# Nanobody mutants against the ribonuclease P protein component from Chloroflexota

Target sequence: MSIQRIGREQRLRLKSDFENLRDQGKSRSNTFLVVRTVPNGLKHSRYGFIVSKRTSPLAVNRNRIKRILRDVISRIPLREERDILFIARKSALNATHAELLNATWHLCNKLELLHADGRETTTSKLR

Starting nanobody, numbered sequentially like the target: QVQLVESGGGLVQAGGSLRLSCAASRRASSFFSMAWFRQAPGKEREFVAKISIMADETTYGDSVKGRFTISRDKGKNTVYLQMDSLKPEDTAVYYCAADSKYSDSTSESAFDYWGQGTQVTVSS

A model of the two together, with the target as the first chain:
């Protein structure tokens, strides 16, 4: 049994990780958010969340939307081996959890980020 | 310190084409988007085009849509403005701009970094 490292290993943290996403990644976006992704050469996916001060100047609001997005992501059957960046747009501040879940799901699907088995199973569950 | 340097400006006849380039003086790993603005004598600075690097989206001012194309080199901090079907009213100093914080805005205030500009003159 391998020792699983606590959450920080699954977060994008290094400057070079963001440079690689910017330089080599591809994106889809809608009214609420941008999803950008690149293959990472690892066995696991890593996740990053950006809410700009220009989207909201108050840290409490930025942290609230980050928490909502993390919960949303936990409900989506994302594949492994990808670095995935989620960037909140201004309209995300007023979106419901359901709106963000639906919006994020559709973008991840367009980017082929859904696990094949989970895609079929999760679509049935989300009905 | 990041410096933006424009090049490719010059004199061109109406109907012609010109390609502007903007390069950052060092790696601009924090830029979310880059943009072109222009200012004709006696007029306010006008938004021309923006490329959102992180969203893979482009936005154009109404006066240039369909004639101008913004693009970038992947892996480089260089953005280009291809200007086709040029008109005398396109005559202006063209400025490169970049932001270090994500924004959907095309307002001047959304951009933290600015070049010194390159002159484009379109003769009839």
């Amino acid at each position: 049994m391998s020792i699983q490292r606590i959450g920080r290993e699954q977060r994008l943290r290094l400057k070079s990780d963001f440079e690689n996403l910017r330089d080599q990644g591809k994106s889809r976006s809608n009214t609420f958010l941008v999803v950008r992704t690149v293959p990472n050469g690892l066995k696991h996916s890593r996740y990053g969340f950006i809410v700009s001060k220009r989207t909201s100047p108050l840290a409490v609001n930025r942290n609230r939307i980050k928490r909502i997005l993390r919960d949303v992501i936990s409900r989506i059957p994302l594949r492994e081996e990808r670095d995935i960046l989620f960037i909140a747009r201004k309209s995300a501040l007023n979106a419901t959890h359901a709106e963000l879940l639906n919006a994020t799901w559709h973008l991840c699907n367009k980017l082929e980020l859904l696990h094949a088995d989970g895609r079929e199973t999760t679509t049935s569950k989300l009905r | 310190q990041v410096q933006l340097v424009e090049s490719g400006g010059g004199l061109v006849q109406a109907g012609g084409s010109l390609r502007l380039s903007c390069a950052a003086s060092r790696r601009a790993s924090s830029f979310f988007s880059m943009a072109w603005f222009r200012q004709a004598p006696g007029k306010e600075r006008e938004f021309v085009a923006k490329i959102s690097i992180m969203a893979d989206e482009t936005t154009y001012g109404d006066s240039v849509k369909g004639r101008f194309t913004i693009s970038r080199d992947k892996g480089k901090n260089t953005v280009y403005l291809q200007m086709d079907s040029l008109k005398p009213e396109d005559t202006a100093v063209y400025y490169c701009a970049a932001d270090s914080k994500y924004s959907d805005s095309t307002s001047e205030s959304a951009f933290d970094y600015w070049g010194q500009g390159t002159q484009v003159t379109v003769s009839s």

All structures and outcomes here are computational predictions, with no experimental confirmation.

## Contacts of the CDR loops

The first mutant carries Phe32→Val in CDR1, and its predicted affinity falls far below that of the parent, the best design at any given point. Phe32 rests against Ile50 in a target strand. Valine is also hydrophobic but may be too short to reach it, although the mutant cannot be placed reliably enough to tell.

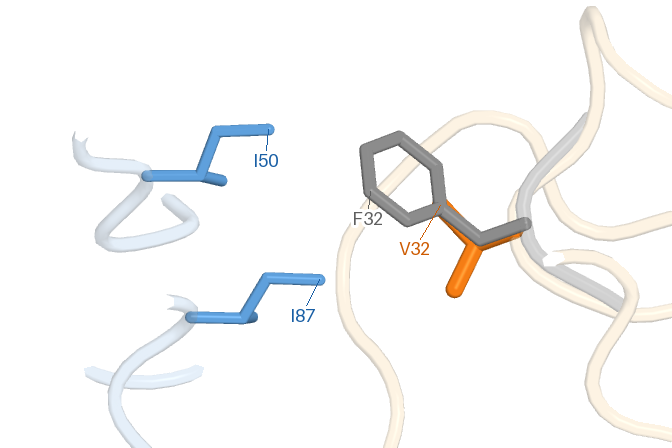
Phe32→Val, overlaid on the parent's pose near target Ile50 and Ile87, with the old side chain gray, the new one orange and target residues blue. The close-ups each come from a single predicted structure, whose polar contacts are dashed; the text goes by what most predictions agree on, which may be fewer bonds.

As a variant of the parent, Ala28→Phe (CDR1) with Asp99→Phe (CDR3) is predicted to be a much weaker binder. The original residues only graze target Arg22 and Arg54, respectively. Either bulky ring might crowd its loop, but the modelled complex is too uncertain to show a cause.

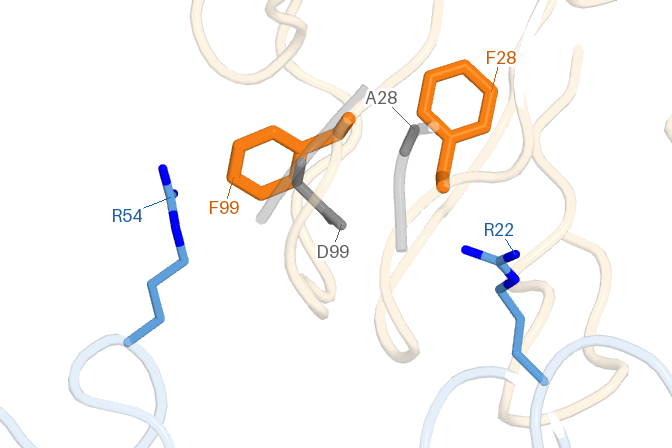
Ala28→Phe and Asp99→Phe with target Arg22 and Arg54.

Ser29→Gly in CDR1, combined with Tyr102→Asn and Asp104→Phe in CDR3, makes the nanobody a far poorer binder in the prediction. In the parent, the Ser29 backbone hydrogen-bonds to target Arg22. Tyr102 lies against target Ile87 and hydrogen-bonds to Arg89 and, through its backbone, to Ser52, while Asp104 forms a salt bridge with Arg89. The mutant has no dependable pose, and the lost ring and lost charge are both plausible causes.

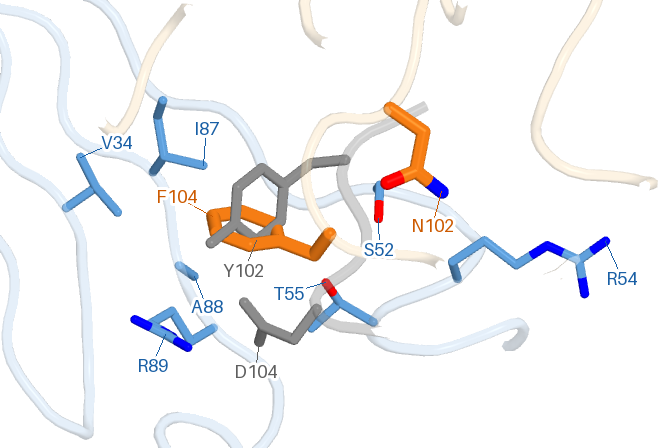
Tyr102→Asn and Asp104→Phe with target residues including Ser52, Ile87 and Arg89.

Together, Arg27→Phe (CDR1), Ala55→Asn (CDR2) and Asp112→Tyr (CDR3) are computed to destabilize the complex severely. Arg27 pairs with target Asp23, despite lying near the like-charged Arg22, and Asp112 pairs with target Arg54. Ala55 touches target Val34. The mutations remove these charges and put a polar amide beside a hydrophobic residue, but without a credible pose their effects cannot be separated.

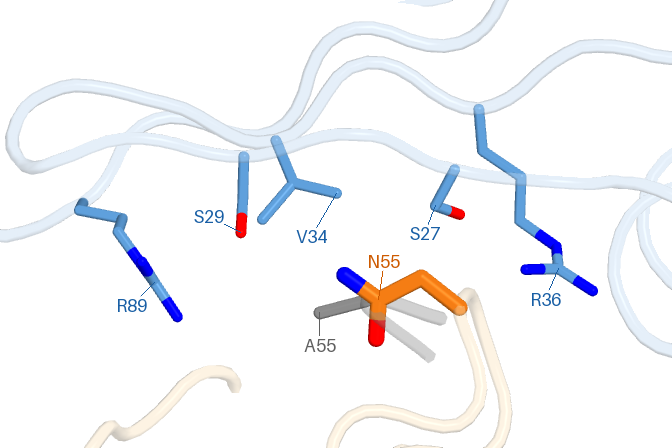
Ala55→Asn, overlaid on the parent's pose near target Ser27, Val34 and Arg36.

## CDR3 at the basic target loops

Against the target, Ala110→Asp in CDR3 makes for a better predicted binder. Alanine offers target Arg54 only a backbone hydrogen bond. Aspartate keeps that bond and also lies against the arginine, where a negative charge is likely to be welcome. Elsewhere, Tyr102 gains contact with target Val34, and Asp104 settles against target Arg89 and hydrogen-bonds to the Lys90 backbone. This mutant becomes the parent.

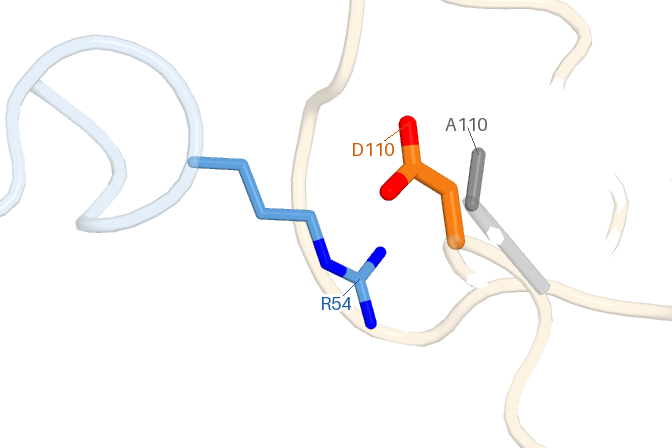
Ala110→Asp with target Arg54.

With Tyr102→Glu, predicted affinity drops sharply relative to the new parent. Glutamate retains the backbone bond to target Ser52 and the contact with Ile87, but loses Val34 and the hydrogen bond to Arg89. Asp104 also gives up its newly gained contacts, while framework Lys74 gains a bond to the target Gly25 backbone. Although the target is basic, this spot is partly hydrophobic and appears to suit a ring better than a carboxylate.

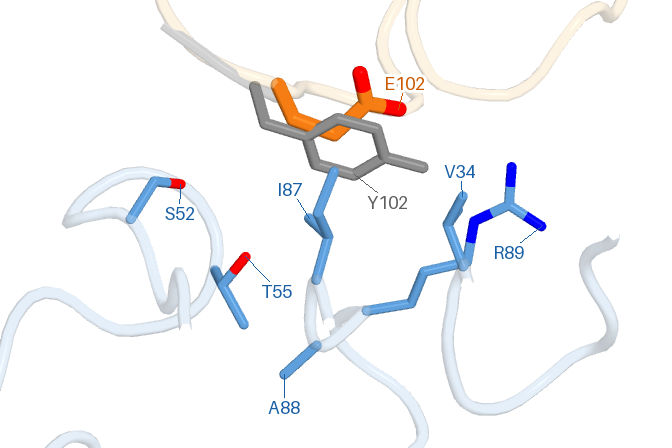
Tyr102→Glu with target residues including Val34, Ile87 and Arg89.

## The target helix and neighbouring strands

The mutant combining Ser30→Val (CDR1) and Met54→Phe (CDR2) is modelled as a stronger binder than the parent. Ser30 scarcely reaches target Arg22, whereas valine sits against Lys15, Phe18 and Glu19 of the helix. Phe54 keeps methionine's contacts with target Arg22, Arg36 and Ser27, and exchanges Ile87 for Leu21 and Leu85.

Nearby, the Ala28 and Ala55 backbones gain bonds to target Lys15 and Ser27, respectively, and Phe32 reaches Ile87. Arg27 loses its salt bridge to target Asp23, and Asp56 loses contacts with Ser27. Broader hydrophobic packing probably outweighs these losses, though neither mutation can be credited alone. Both are carried forward.

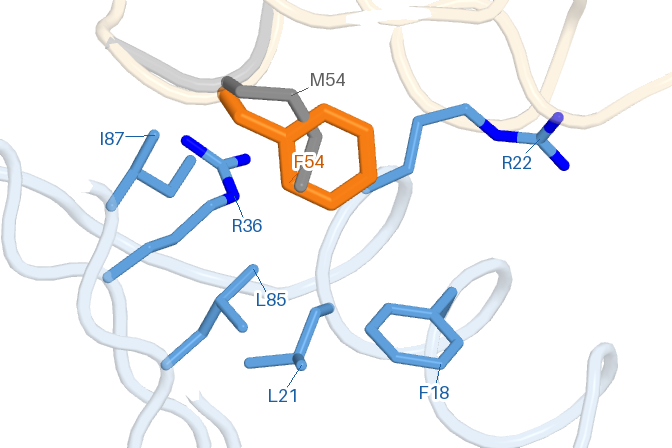
Met54→Phe with target Phe18, Leu21, Arg22, Arg36, Leu85 and Ile87.

## Around target Arg89 and Ile87

Relative to the parent, Asp104→Tyr in CDR3 is expected to make the nanobody a much poorer binder. Asp104 lies against target Arg89, forms a salt bridge with it and accepts a hydrogen bond from the Lys90 backbone. Tyrosine is large and neutral, and no reliable complex emerges. With the earlier mutant containing Phe104, this suggests that the position needs a compact acid.

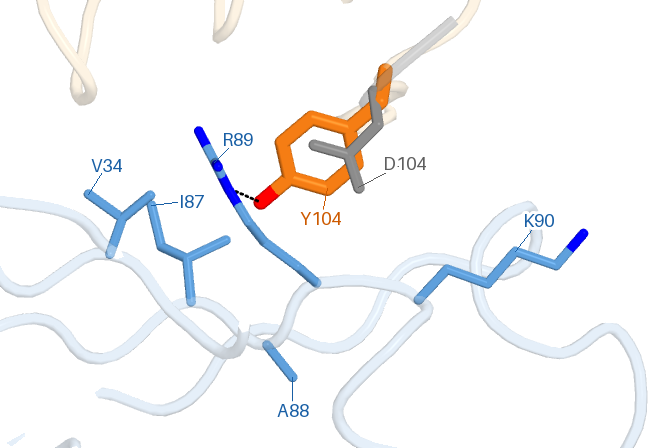
Asp104→Tyr with target residues including Arg89 and Lys90.

The pair Phe31→Leu (CDR1) and Tyr102→Phe (CDR3) stabilizes the predicted complex. Neither residue at position 31 makes a persistent target contact. Phe102 preserves the contacts with target Val34, Ile87 and Ser52, and leans against Arg89 in place of hydrogen-bonding to it. The hydroxyl thus seems dispensable, although the gain cannot be assigned to either mutation. Both enter the parent.

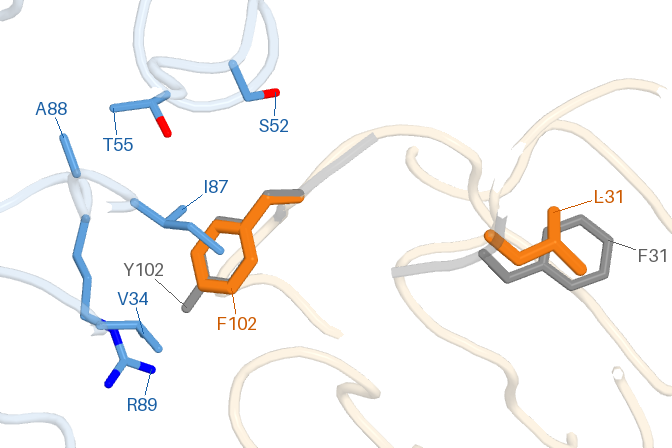
Tyr102→Phe and Phe31→Leu, with target residues including Val34, Ile87 and Arg89.

Phe32→Thr (CDR1) with Phe102→Asp and Ser109→Asn (CDR3) makes for a far worse binder in the calculation. Polar side chains replace the rings that cover target Ile50 and the Val34–Ile87 patch, while Ser109 has only marginal contact with target Arg54 to lose. The pose is unresolved, but the result agrees with the earlier losses of a ring at 32 or 102.

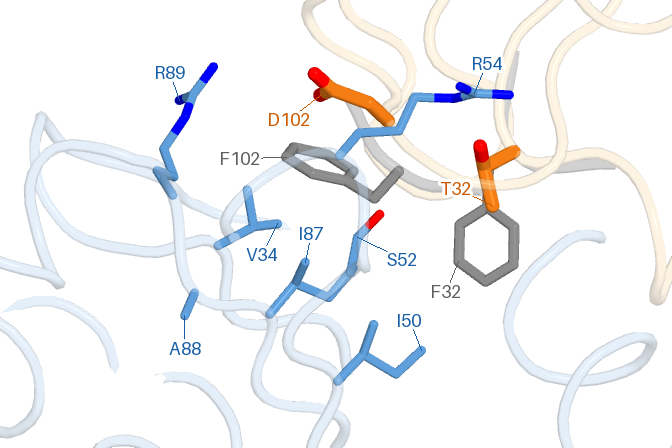
Phe102→Asp and Phe32→Thr, overlaid on the parent's pose near target Val34, Ile50, Ile87 and Arg89.

## The target Ser52–Arg54 loop and surrounding contacts

For Lys101→Glu in CDR3, predicted affinity roughly matches the parent's. Lysine lies against target Arg54 despite their like charges. Glutamate keeps the contact without the repulsion, touches Ser52 and hydrogen-bonds to the Lys53 backbone. The loss of a bond between Asp56 and target Ser27 may offset these gains. The parent is retained.

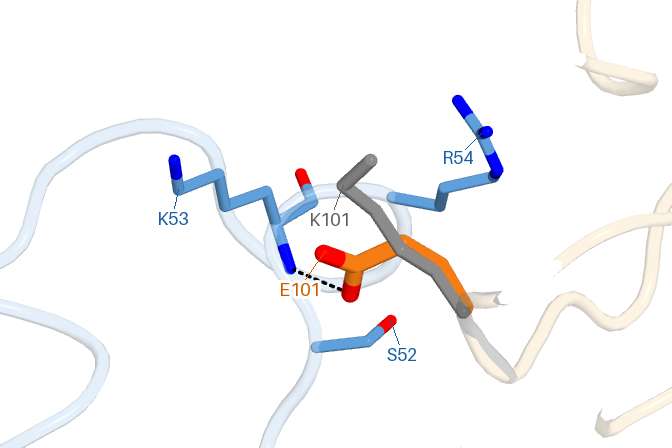
Lys101→Glu with target Ser52, Lys53 and Arg54.

Ala28→Gly (CDR1) together with Lys101→Glu is predicted to be about as effective a binder as the parent. Glu101 makes the same contacts as before, and Gly28 forms a backbone bond to target Lys15, which alanine only brushes in this parent. Ile53 gains a backbone bond to target Arg36, and Phe54 reaches Ile87. These additions bring no clear benefit, and the parent stays.

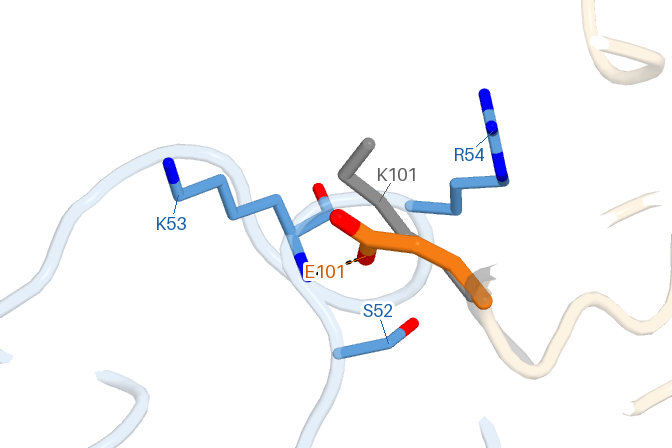
Lys101→Glu in the double mutant, with target Ser52, Lys53 and Arg54.

Combining Ala28→Gly, Ile53→Leu (CDR2) and Lys101→Glu makes the nanobody a better predicted binder than the parent. The Gly28 and Arg26 backbones bond to target Lys15, and Glu101 rests against Ser52 and Arg54. Phe54 trades target Leu21 for Ile87, and Asp104 loses its bond to the Lys90 backbone.

Only Leu53 distinguishes this mutant from the preceding one, so it appears to make the difference in this background. Both isomers lie against target Arg22, however, and the contacts do not explain why. All three mutations are kept.

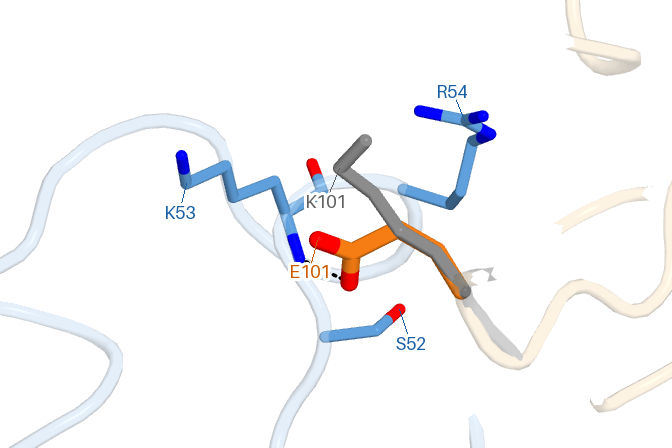
Lys101→Glu in the triple mutant, with target Ser52, Lys53 and Arg54.

Asp99→Thr in CDR3 leaves the computed stability of the complex essentially unchanged. Asp99 by now forms a salt bridge with target Arg54. Threonine substitutes a hydrogen bond, and Glu101 loses touch with target Ser52. The charge may be redundant because Asp110 and Asp112 also pair with that arginine. Asp99 remains in the parent.

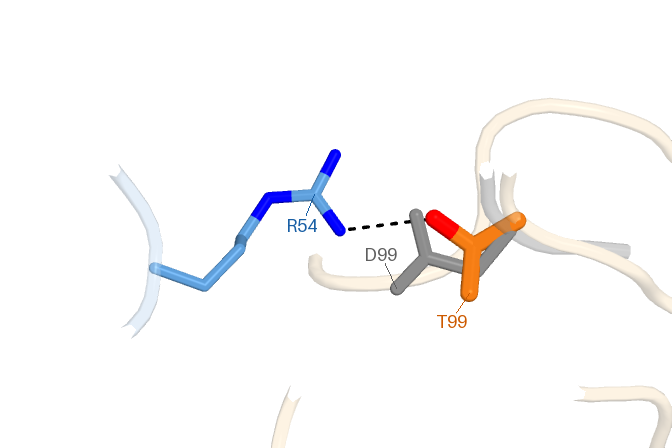
Asp99→Thr with target Arg54.

## The interface periphery

Against the target, Leu31→Asp in CDR1 makes for a worse predicted binder. Both residues have only slight contact with target Arg22, so the acid gains no salt bridge. Meanwhile, Arg26 and Gly28 lose their backbone bonds to target Lys15, and Val30 loses Phe18. Position 31 probably acts indirectly, by influencing how CDR1 sits against the helix.

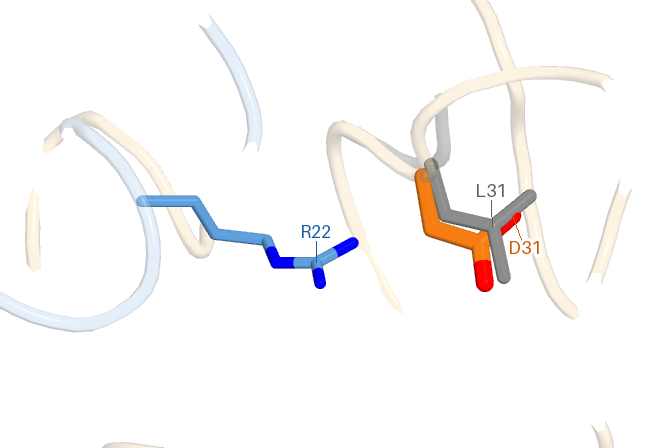
Leu31→Asp with target Arg22.

With Leu31→Tyr (CDR1), Ala55→Val (CDR2) and Asp110→Gly (CDR3), predicted affinity decreases relative to the parent. Tyr31 stays at the fringe of target Arg22, and Val55 reproduces alanine's contacts with Ser27 and Val34. Gly110 keeps the backbone bond to target Arg54 but lacks aspartate's packing and salt bridge. That loss fits the earlier benefit of Asp110, though the other mutations may contribute.

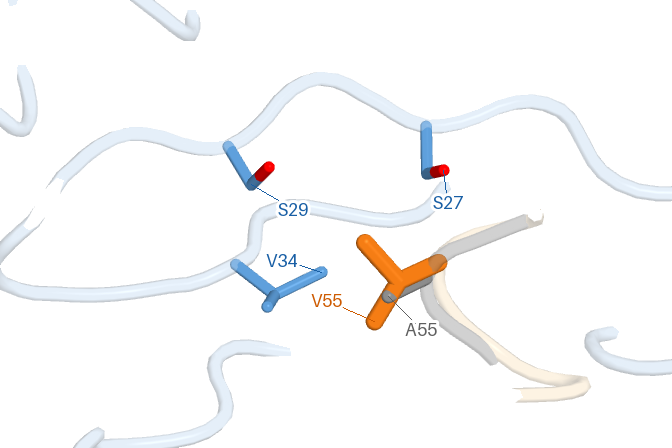
Ala55→Val with target Ser27, Ser29 and Val34.

The CDR3 mutant Asp99→Ala with Glu101→His is expected to bind about as well as the parent. Alanine abandons the salt bridge to target Arg54, while histidine loses Ser52 but lies against Arg54 and hydrogen-bonds to it. Ser109 gains a backbone bond to that arginine as Ser103 and Asp110 cease to pack against it, and Phe102 regains target Arg89. The exchanges appear to balance, and the parent stands.

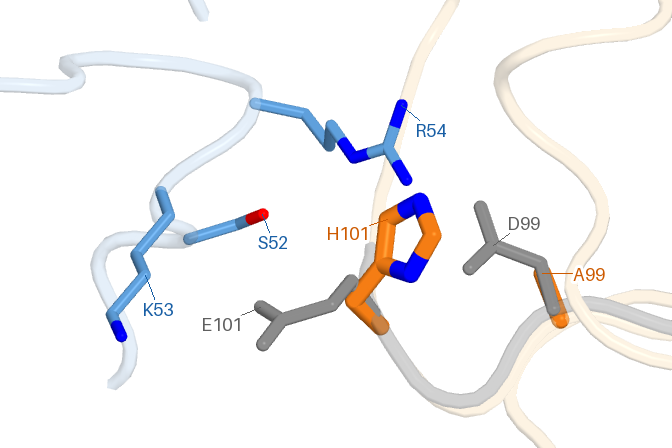
Glu101→His and Asp99→Ala with target Ser52, Lys53 and Arg54.

## The interface as a whole

The best design carries Ala28→Gly, Ser30→Val, Phe31→Leu, Ile53→Leu, Met54→Phe, Lys101→Glu, Tyr102→Phe and Ala110→Asp. It is predicted to bind far better than the starting nanobody, with a confidently modelled interface.

Its sequence is: QVQLVESGGGLVQAGGSLRLSCAASRRGSVLFSMAWFRQAPGKEREFVAKISLFADETTYGDSVKGRFTISRDKGKNTVYLQMDSLKPEDTAVYYCAADSEFSDSTSESDFDYWGQGTQVTVSS

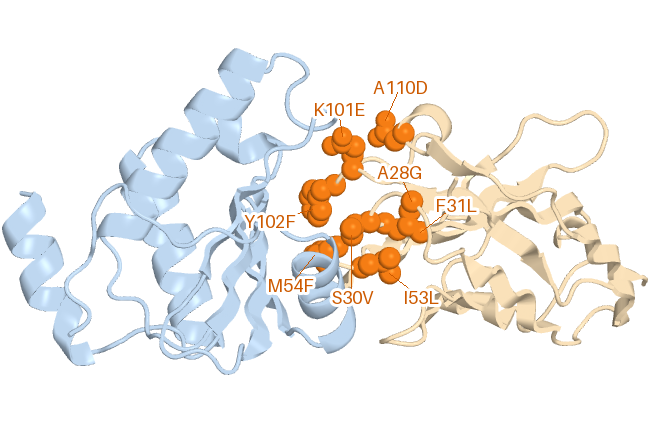
The final complex, with the target pale blue, the nanobody pale orange and side chains that differ from the start shown as orange spheres.

The predictions favor hydrophobic side chains over the target's strands and helix. These include aromatic rings at nanobody position 32 for target Ile50 and at 102 for Val34 and Ile87. The favored combination also places Phe54 among target Phe18, Leu85 and Ile87, Val30 against Lys15 and Phe18, and Leu53 against Arg22.

They also favor acids facing the target's arginines, especially Asp104 at Arg89 and Asp110 at Arg54. Asp56, Glu57 and Asp112 pair with target Arg36, Arg89 and Arg54, respectively, but are not tested individually. Nanobody positions 99 and 101 tolerate several kinds of side chain.

The changes to avoid, by these predictions, are removing the rings at 32 or 102, replacing Asp104 with an aromatic residue, and adding acids at 31 or 102 merely because the target is basic.